Interviewer: What surface of the target does the binder cover?

Designer: A mostly helical face of an ArpU family transcriptional regulator from Lactobacillaceae. A patch of lysine and arginine lies beside a stretch of tyrosines, serines and small nonpolar groups. The structures and binding effects we discuss are all model predictions, and experiments might show otherwise.

Interviewer: The target sequence is MLYSDLNKKATRQKARQFLENDFQRIRRYASYENLISSPKLDGQPKSHNYSNPDNGFINHASNKEIQAIIIKAMSACTEDGPVILKQKYIGGELAYITYGKLNISSATYSRFLNQALLEFADCLYFLTKDFGDDCIDLRVKRR

The starting design, a 73-residue minibinder, is MDEDDRALLAALEADGYTPEEQQAYLERALGGVLAELIEDSRDLDELYRLAREEGFPDAVLEVFARVYRRAKQ

Co-folded model of the target and the binder:
Amino acid sequence: MLYSDLNKKATRQKARQFLENDFQRIRRYASYENLISSPKLDGQPKSHNYSNPDNGFINHASNKEIQAIIIKAMSACTEDGPVILKQKYIGGELAYITYGKLNISSATYSRFLNQALLEFADCLYFLTKDFGDDCIDLRVKRR
Amino acid sequence: MDEDDRALLAALEADGYTPEEQQAYLERALGGVLAELIEDSRDLDELYRLAREEGFPDAVLEVFARVYRRAKQ
């Protein structure tokens, strides 16, 4: 019923690729933004704000802001989806560790992960739909 | 680690795959691909065909078939 208008396999594949690649890059740059904005570093007279550089699109979201939105989309998933996504894509944890902690089977883990990937793509679009060029739409529609 | 995962690793080891290759196949299967294969397959012949298209070696097909049968009960 939900997501019946989506090509579910393609949507999950885009979500996997995004979480494996783009999200990891966003995490790395968000950590750099924290270094520049840190009170220890920013105690110098000349500090630079790299959160929203002027590149012709005033008010671009920073990597830190985008990272927070991505994590919020993970948190909005149902069942054990938030734990599974966060352990896998933030914690780098192997599946058997996670399903052991959750006391579920490996088959249940995989099913929950696949549902969470669809929910994540849908929620991430909702949270970013008004961001113009920064909109993140991982959904692939059925024809 | 549950029984299906141990069986998958054992089948790969018996066929000569390295521990790194074993883990890579397991993580891919558990990363949603096995659940998709089960959902998409109408019978065992289709399961084997789709698993091979996904790049899984023949060594794991009997384990995949066992999981498939249990899921379709």

How do they meet?

Designer: The binder's N-terminus lies against target Tyr96, Tyr99 and Ser106. Its second helix and the following turn reach target Leu94, Ala95, Ser110, Asn114 and Arg16, while its Glu36 and Glu54 face the basic patch. This is our first reference, and each variant is compared with the best design so far.

Interviewer: What does G31R do, at the end of the second helix?

Designer: It is predicted to impair binding severely. The glycine's backbone hydrogen bond to target Arg16 survives, and the arginine gains a salt bridge with target Glu20. But it also brings positive charge near Arg16, and the site may have little room for a side chain.

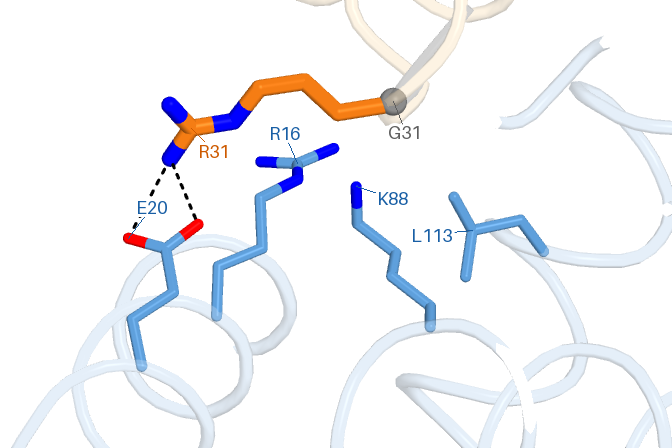
G31R beside target Arg16, Glu20, Lys88 and Leu113, with old side chains gray, new ones orange and target residues blue. Each close-up shows one of several predicted models, with close polar atoms joined by dashes; a bond that most other predictions lack is treated as absent in the text.

Interviewer: And E27R, one turn earlier?

Designer: That variant underperforms badly in silico. Glutamate rests against target Leu94 and hydrogen-bonds to the Ala95 backbone. Arginine does neither and only grazes target Lys88. The backbone bond to target Ser110 also shifts from binder Leu30 to Ala29, suggesting a disturbed fit.

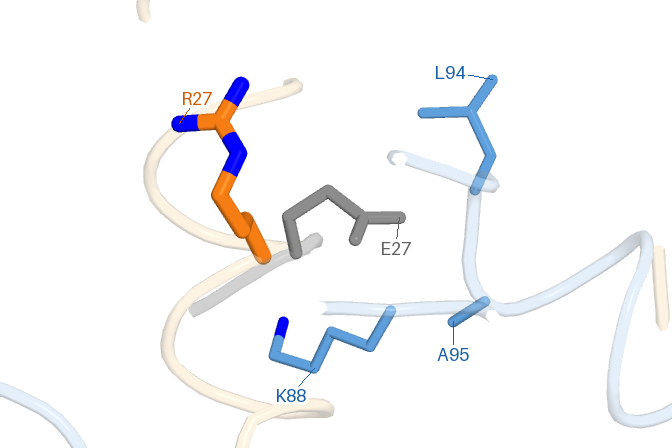
E27R with target Lys88, Leu94 and Ala95.

Interviewer: What about V33R, in the third helix?

Designer: This swap is predicted to improve binding, so it enters the reference. The contacts don't explain why: valine only brushes target Arg16, arginine sets a like charge beside it, and binder Asp2 loses a hydrogen bond to target Ser106.

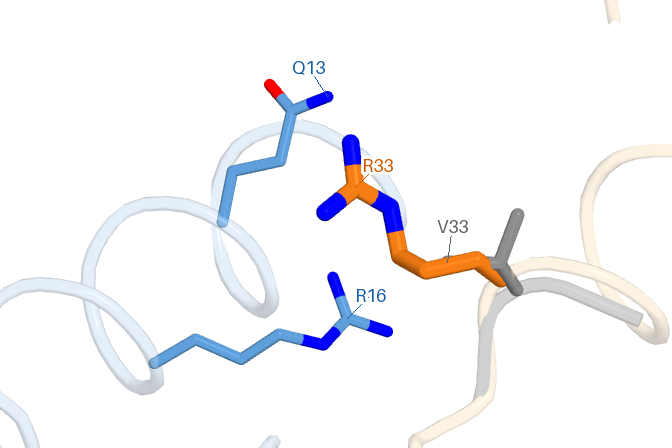
V33R with target Gln13 and Arg16.

Interviewer: How does G31A fare?

Designer: It underperforms by a wide margin in silico. Where glycine bonds to target Arg16 through its backbone, the alanine variant has no reliable placement on the target. Since a methyl group is enough, I infer tight space or a backbone shape that favors glycine.

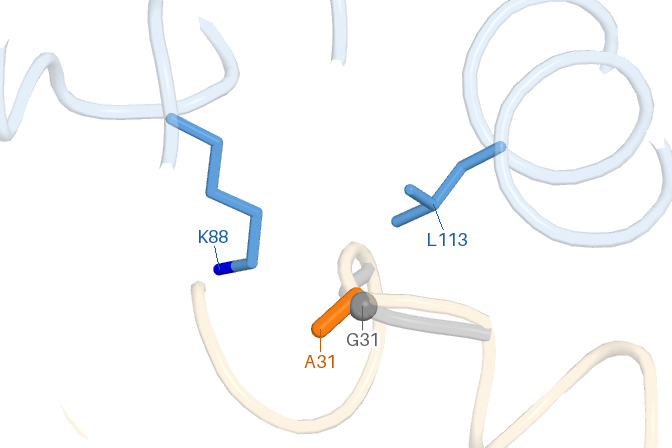
G31A with target Lys88 and Leu113.

Interviewer: And its neighbor, with L30E?

Designer: Binding is predicted to be greatly impaired. Leucine sits against target Ala95, with its backbone bonded to Ser110. With glutamate, the model finds no convincing arrangement, perhaps because a partly buried charge is costly here.

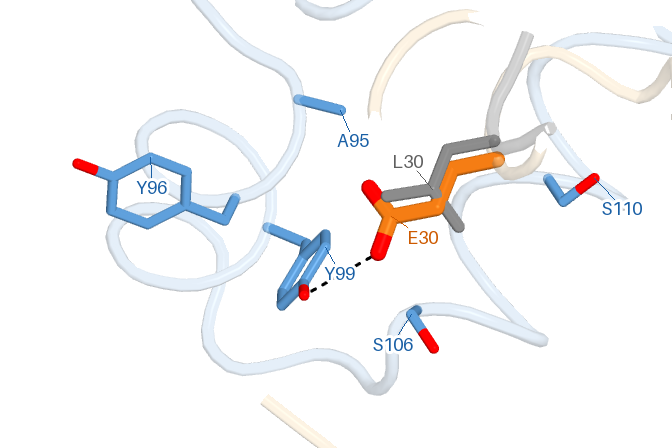
L30E with target Ala95, Tyr96, Tyr99, Ser106 and Ser110.

Interviewer: What happens with R33H?

Designer: Histidine outperforms arginine in silico and is carried forward. The like-charge encounter with target Arg16 becomes a packing contact. A mostly neutral ring can lie against an arginine without repelling it, which plausibly explains the gain.

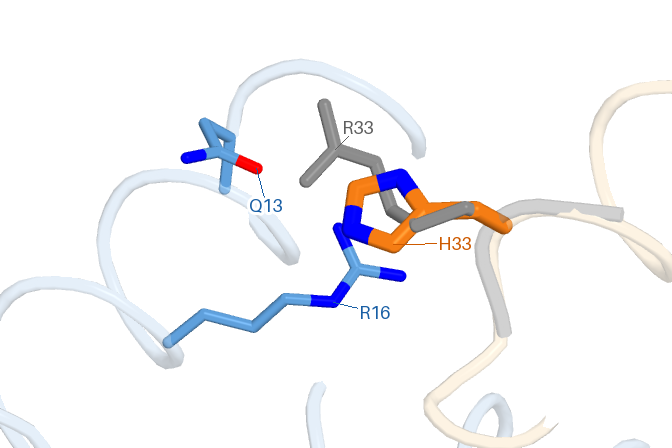
R33H with target Gln13 and Arg16.

Interviewer: What about M1L, at the N-terminus?

Designer: It is predicted to impair binding sharply. Both residues touch target Tyr96, so the local contact doesn't explain it. Elsewhere, binder Leu30 gains target Tyr109 but loses its bond to Ser110, and binder Asp40 loses the reference's salt bridge with target Lys9. Branched leucine may seat the whole binder differently.

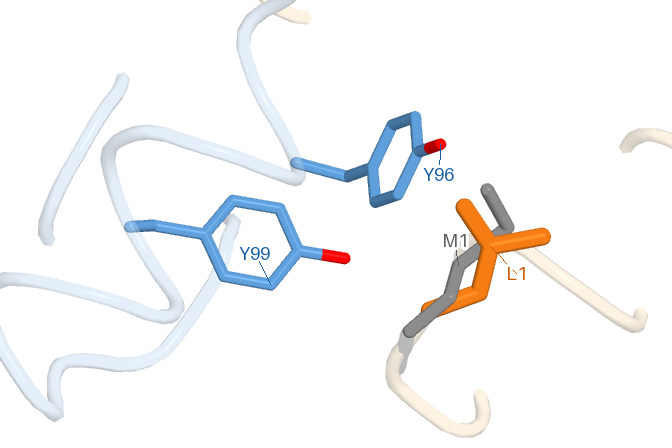
M1L with target Tyr96 and Tyr99.

Interviewer: And D40S, in the third helix?

Designer: The variant underperforms in silico. Aspartate pairs with target Lys9, whereas short, neutral serine makes no lasting contact. Binder Glu36 also stops packing against target Arg12. The missing charge pair is the likely cost.

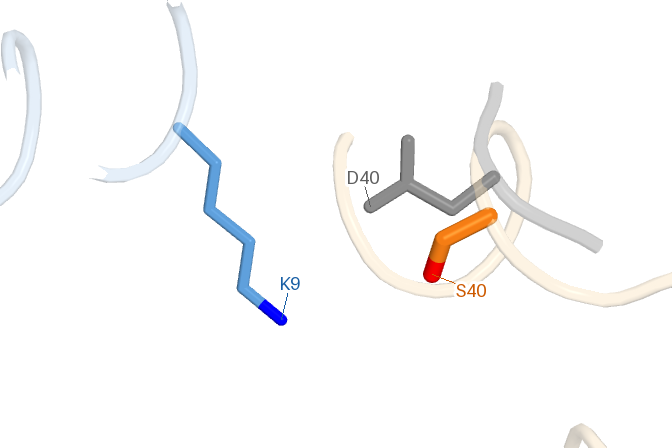
D40S with target Lys9.

Interviewer: How about E36R?

Designer: That is predicted to impair binding heavily. Glutamate forms salt bridges with target Arg12 and Arg16, and with the charge reversed, no dependable pose emerges. Repulsion presumably replaces attraction.

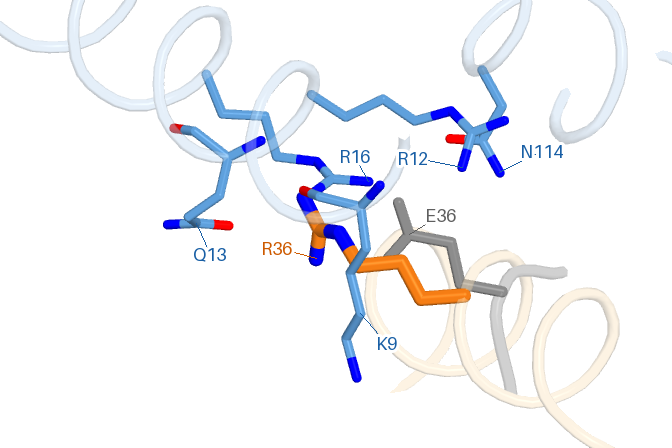
E36R laid onto the earlier design's pose, with target Lys9, Arg12, Gln13, Arg16 and Asn114.

Interviewer: Next door, what does A35L do?

Designer: It outperforms the reference in silico and replaces it. Alanine hardly reaches target Ser110 and Asn114, while leucine nestles against Arg111 and Asn114. The larger side chain seems to fill spare space, outweighing binder Glu36's lost packing against target Arg12.

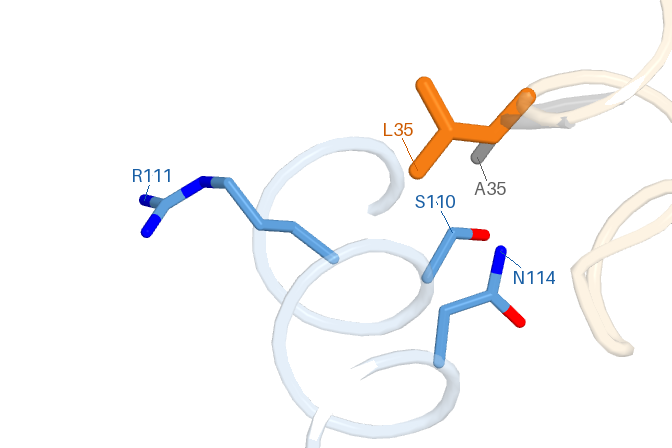
A35L with target Ser110, Arg111 and Asn114.

Interviewer: Back near the N-terminus, what about D2I?

Designer: The swap is predicted to impair binding drastically. Aspartate fits against target Tyr99 and Ser106, bonding to the former through its own backbone and to the latter's backbone. The isoleucine variant cannot be placed with confidence. Its side chain cannot hydrogen-bond, which probably matters here.

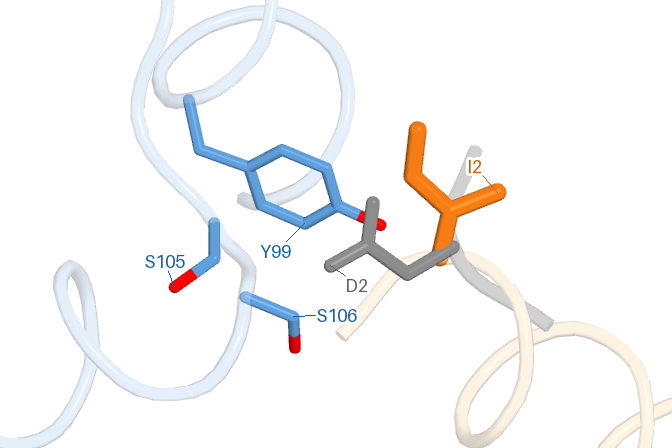
D2I laid onto the earlier design's pose, with target Tyr99, Ser105 and Ser106.

Interviewer: And E36I?

Designer: In silico it underperforms severely. Isoleucine cannot reproduce the salt bridges to target Arg12 and Arg16, and the pose becomes uncertain. Taken with E36R, this suggests the position needs negative charge, and merely avoiding a positive one is not enough.

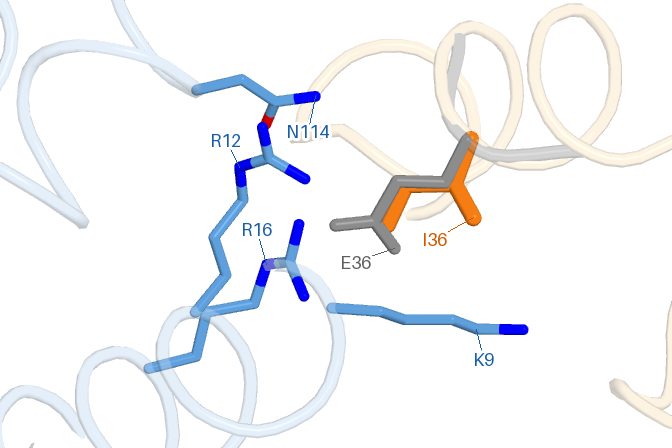
E36I laid onto the earlier design's pose, with target Lys9, Arg12, Arg16 and Asn114.

Interviewer: What does G31M give?

Designer: A large predicted impairment of binding. Methionine reaches target Lys88, and binder Leu30 picks up target Tyr99, but the backbone bond to Arg16 disappears. Charged, small and flexible nonpolar replacements all fare poorly, pointing to a need for glycine itself.

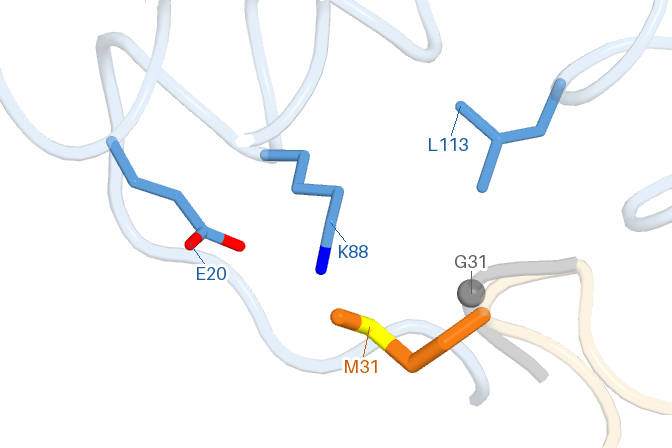
G31M with target Glu20, Lys88 and Leu113.

Interviewer: How does L30T compare?

Designer: It is about level in silico, so leucine stays. Threonine keeps the backbone bond to target Ser110 but gives up the Ala95 contact. Binder Gly31 loses its bond to target Arg16, and binder Leu35 trades Asn114 for Ser110. Leucine's bulk looks dispensable, so glutamate's trouble more likely comes from charge.

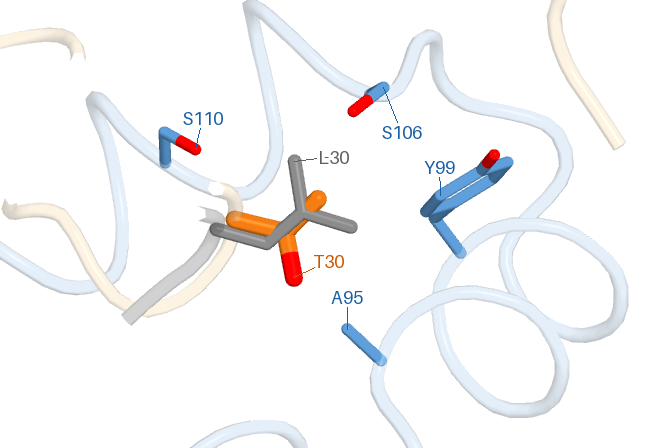
L30T with target Ala95, Tyr99, Ser106 and Ser110.

Interviewer: And D5S, in the first helix?

Designer: Predicted binding is essentially unchanged, and the swap is not kept. Aspartate hydrogen-bonds to target Tyr99 and Ser106, serine only to Tyr99. Binder Asp2 gains hydrogen bonds to both, which may compensate.

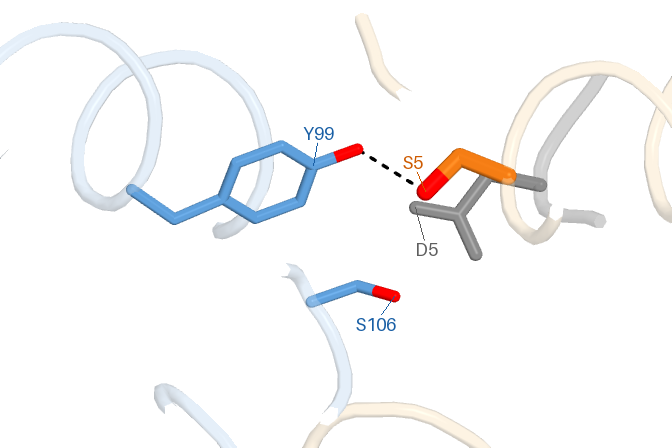
D5S with target Tyr99 and Ser106.

Interviewer: What about D40L?

Designer: It underperforms markedly in silico. The salt bridge to target Lys9 dwindles to a glancing touch. As with serine, the charge pair is gone, and exposing a greasy side chain may add to the cost.

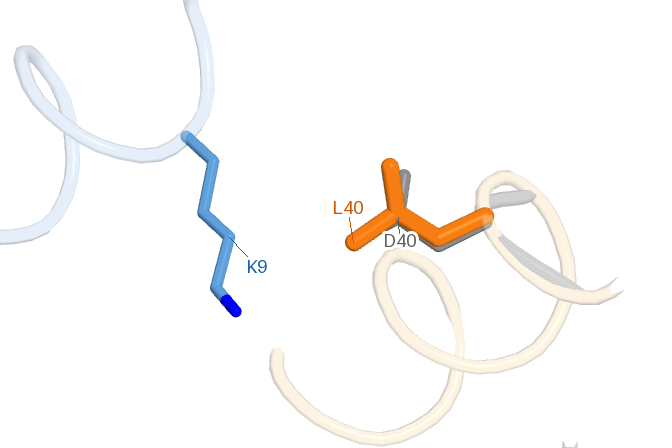
D40L with target Lys9.

Interviewer: And D2S?

Designer: Serine is predicted to impair binding substantially. The backbone bond to target Tyr99 remains, but aspartate's packing and its bond to the Ser106 backbone vanish. Binder Asp5 also lets go of Ser106, and binder Leu35 of Asn114. Polarity alone seems insufficient without the carboxylate's reach and charge.

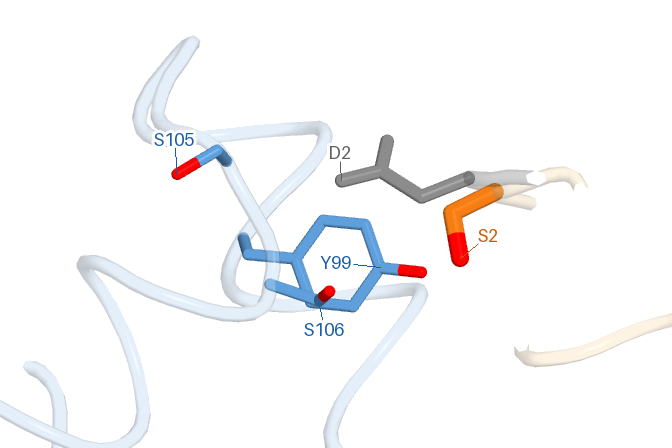
D2S with target Tyr99, Ser105 and Ser106.

Interviewer: What does L35I do?

Designer: It roughly ties in silico, and leucine remains. Isoleucine keeps the contact with target Arg111 and exchanges Asn114 for Ser110. Either shape apparently fills the space.

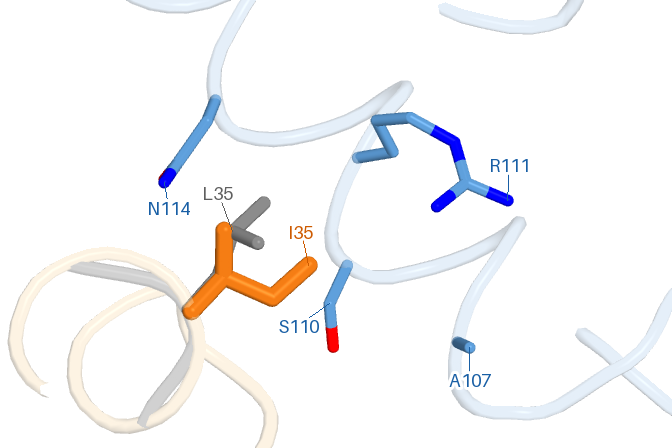
L35I with target Ala107, Ser110, Arg111 and Asn114.

Interviewer: Which design is best overall?

Designer: The one carrying V33H, reached through arginine, and A35L. It far outperforms the start in silico, with a confidently modelled interface.

Its sequence is MDEDDRALLAALEADGYTPEEQQAYLERALGGHLLELIEDSRDLDELYRLAREEGFPDAVLEVFARVYRRAKQ

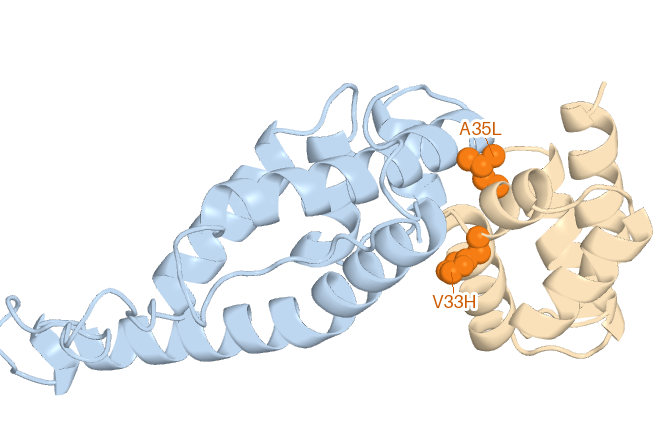
The final complex, with the target pale blue, the binder pale orange and side chains that differ from the start as orange spheres.

Interviewer: So what does this target want from a binder?

Designer: The predictions favor acids facing its basic residues: binder Glu36 against target Arg12 and Arg16, Asp40 against Lys9, and Glu27, which in the final design pairs with Lys88 and bonds to the Ala95 backbone. Binder Glu54 also meets Lys9, though it is never varied. At the N-terminus, they favor Met1 against target Tyr96 and Asp2 against Tyr99 and Ser106.

They also favor glycine at binder position 31, histidine at 33 beside target Arg16, and leucine or isoleucine at 35 against Arg111. Position 30 tolerates threonine, and position 5 serine. What they disfavor is a side chain at 31, an acid at 30, leucine at 1, or giving up the carboxylate at 2, 27, 36 or 40.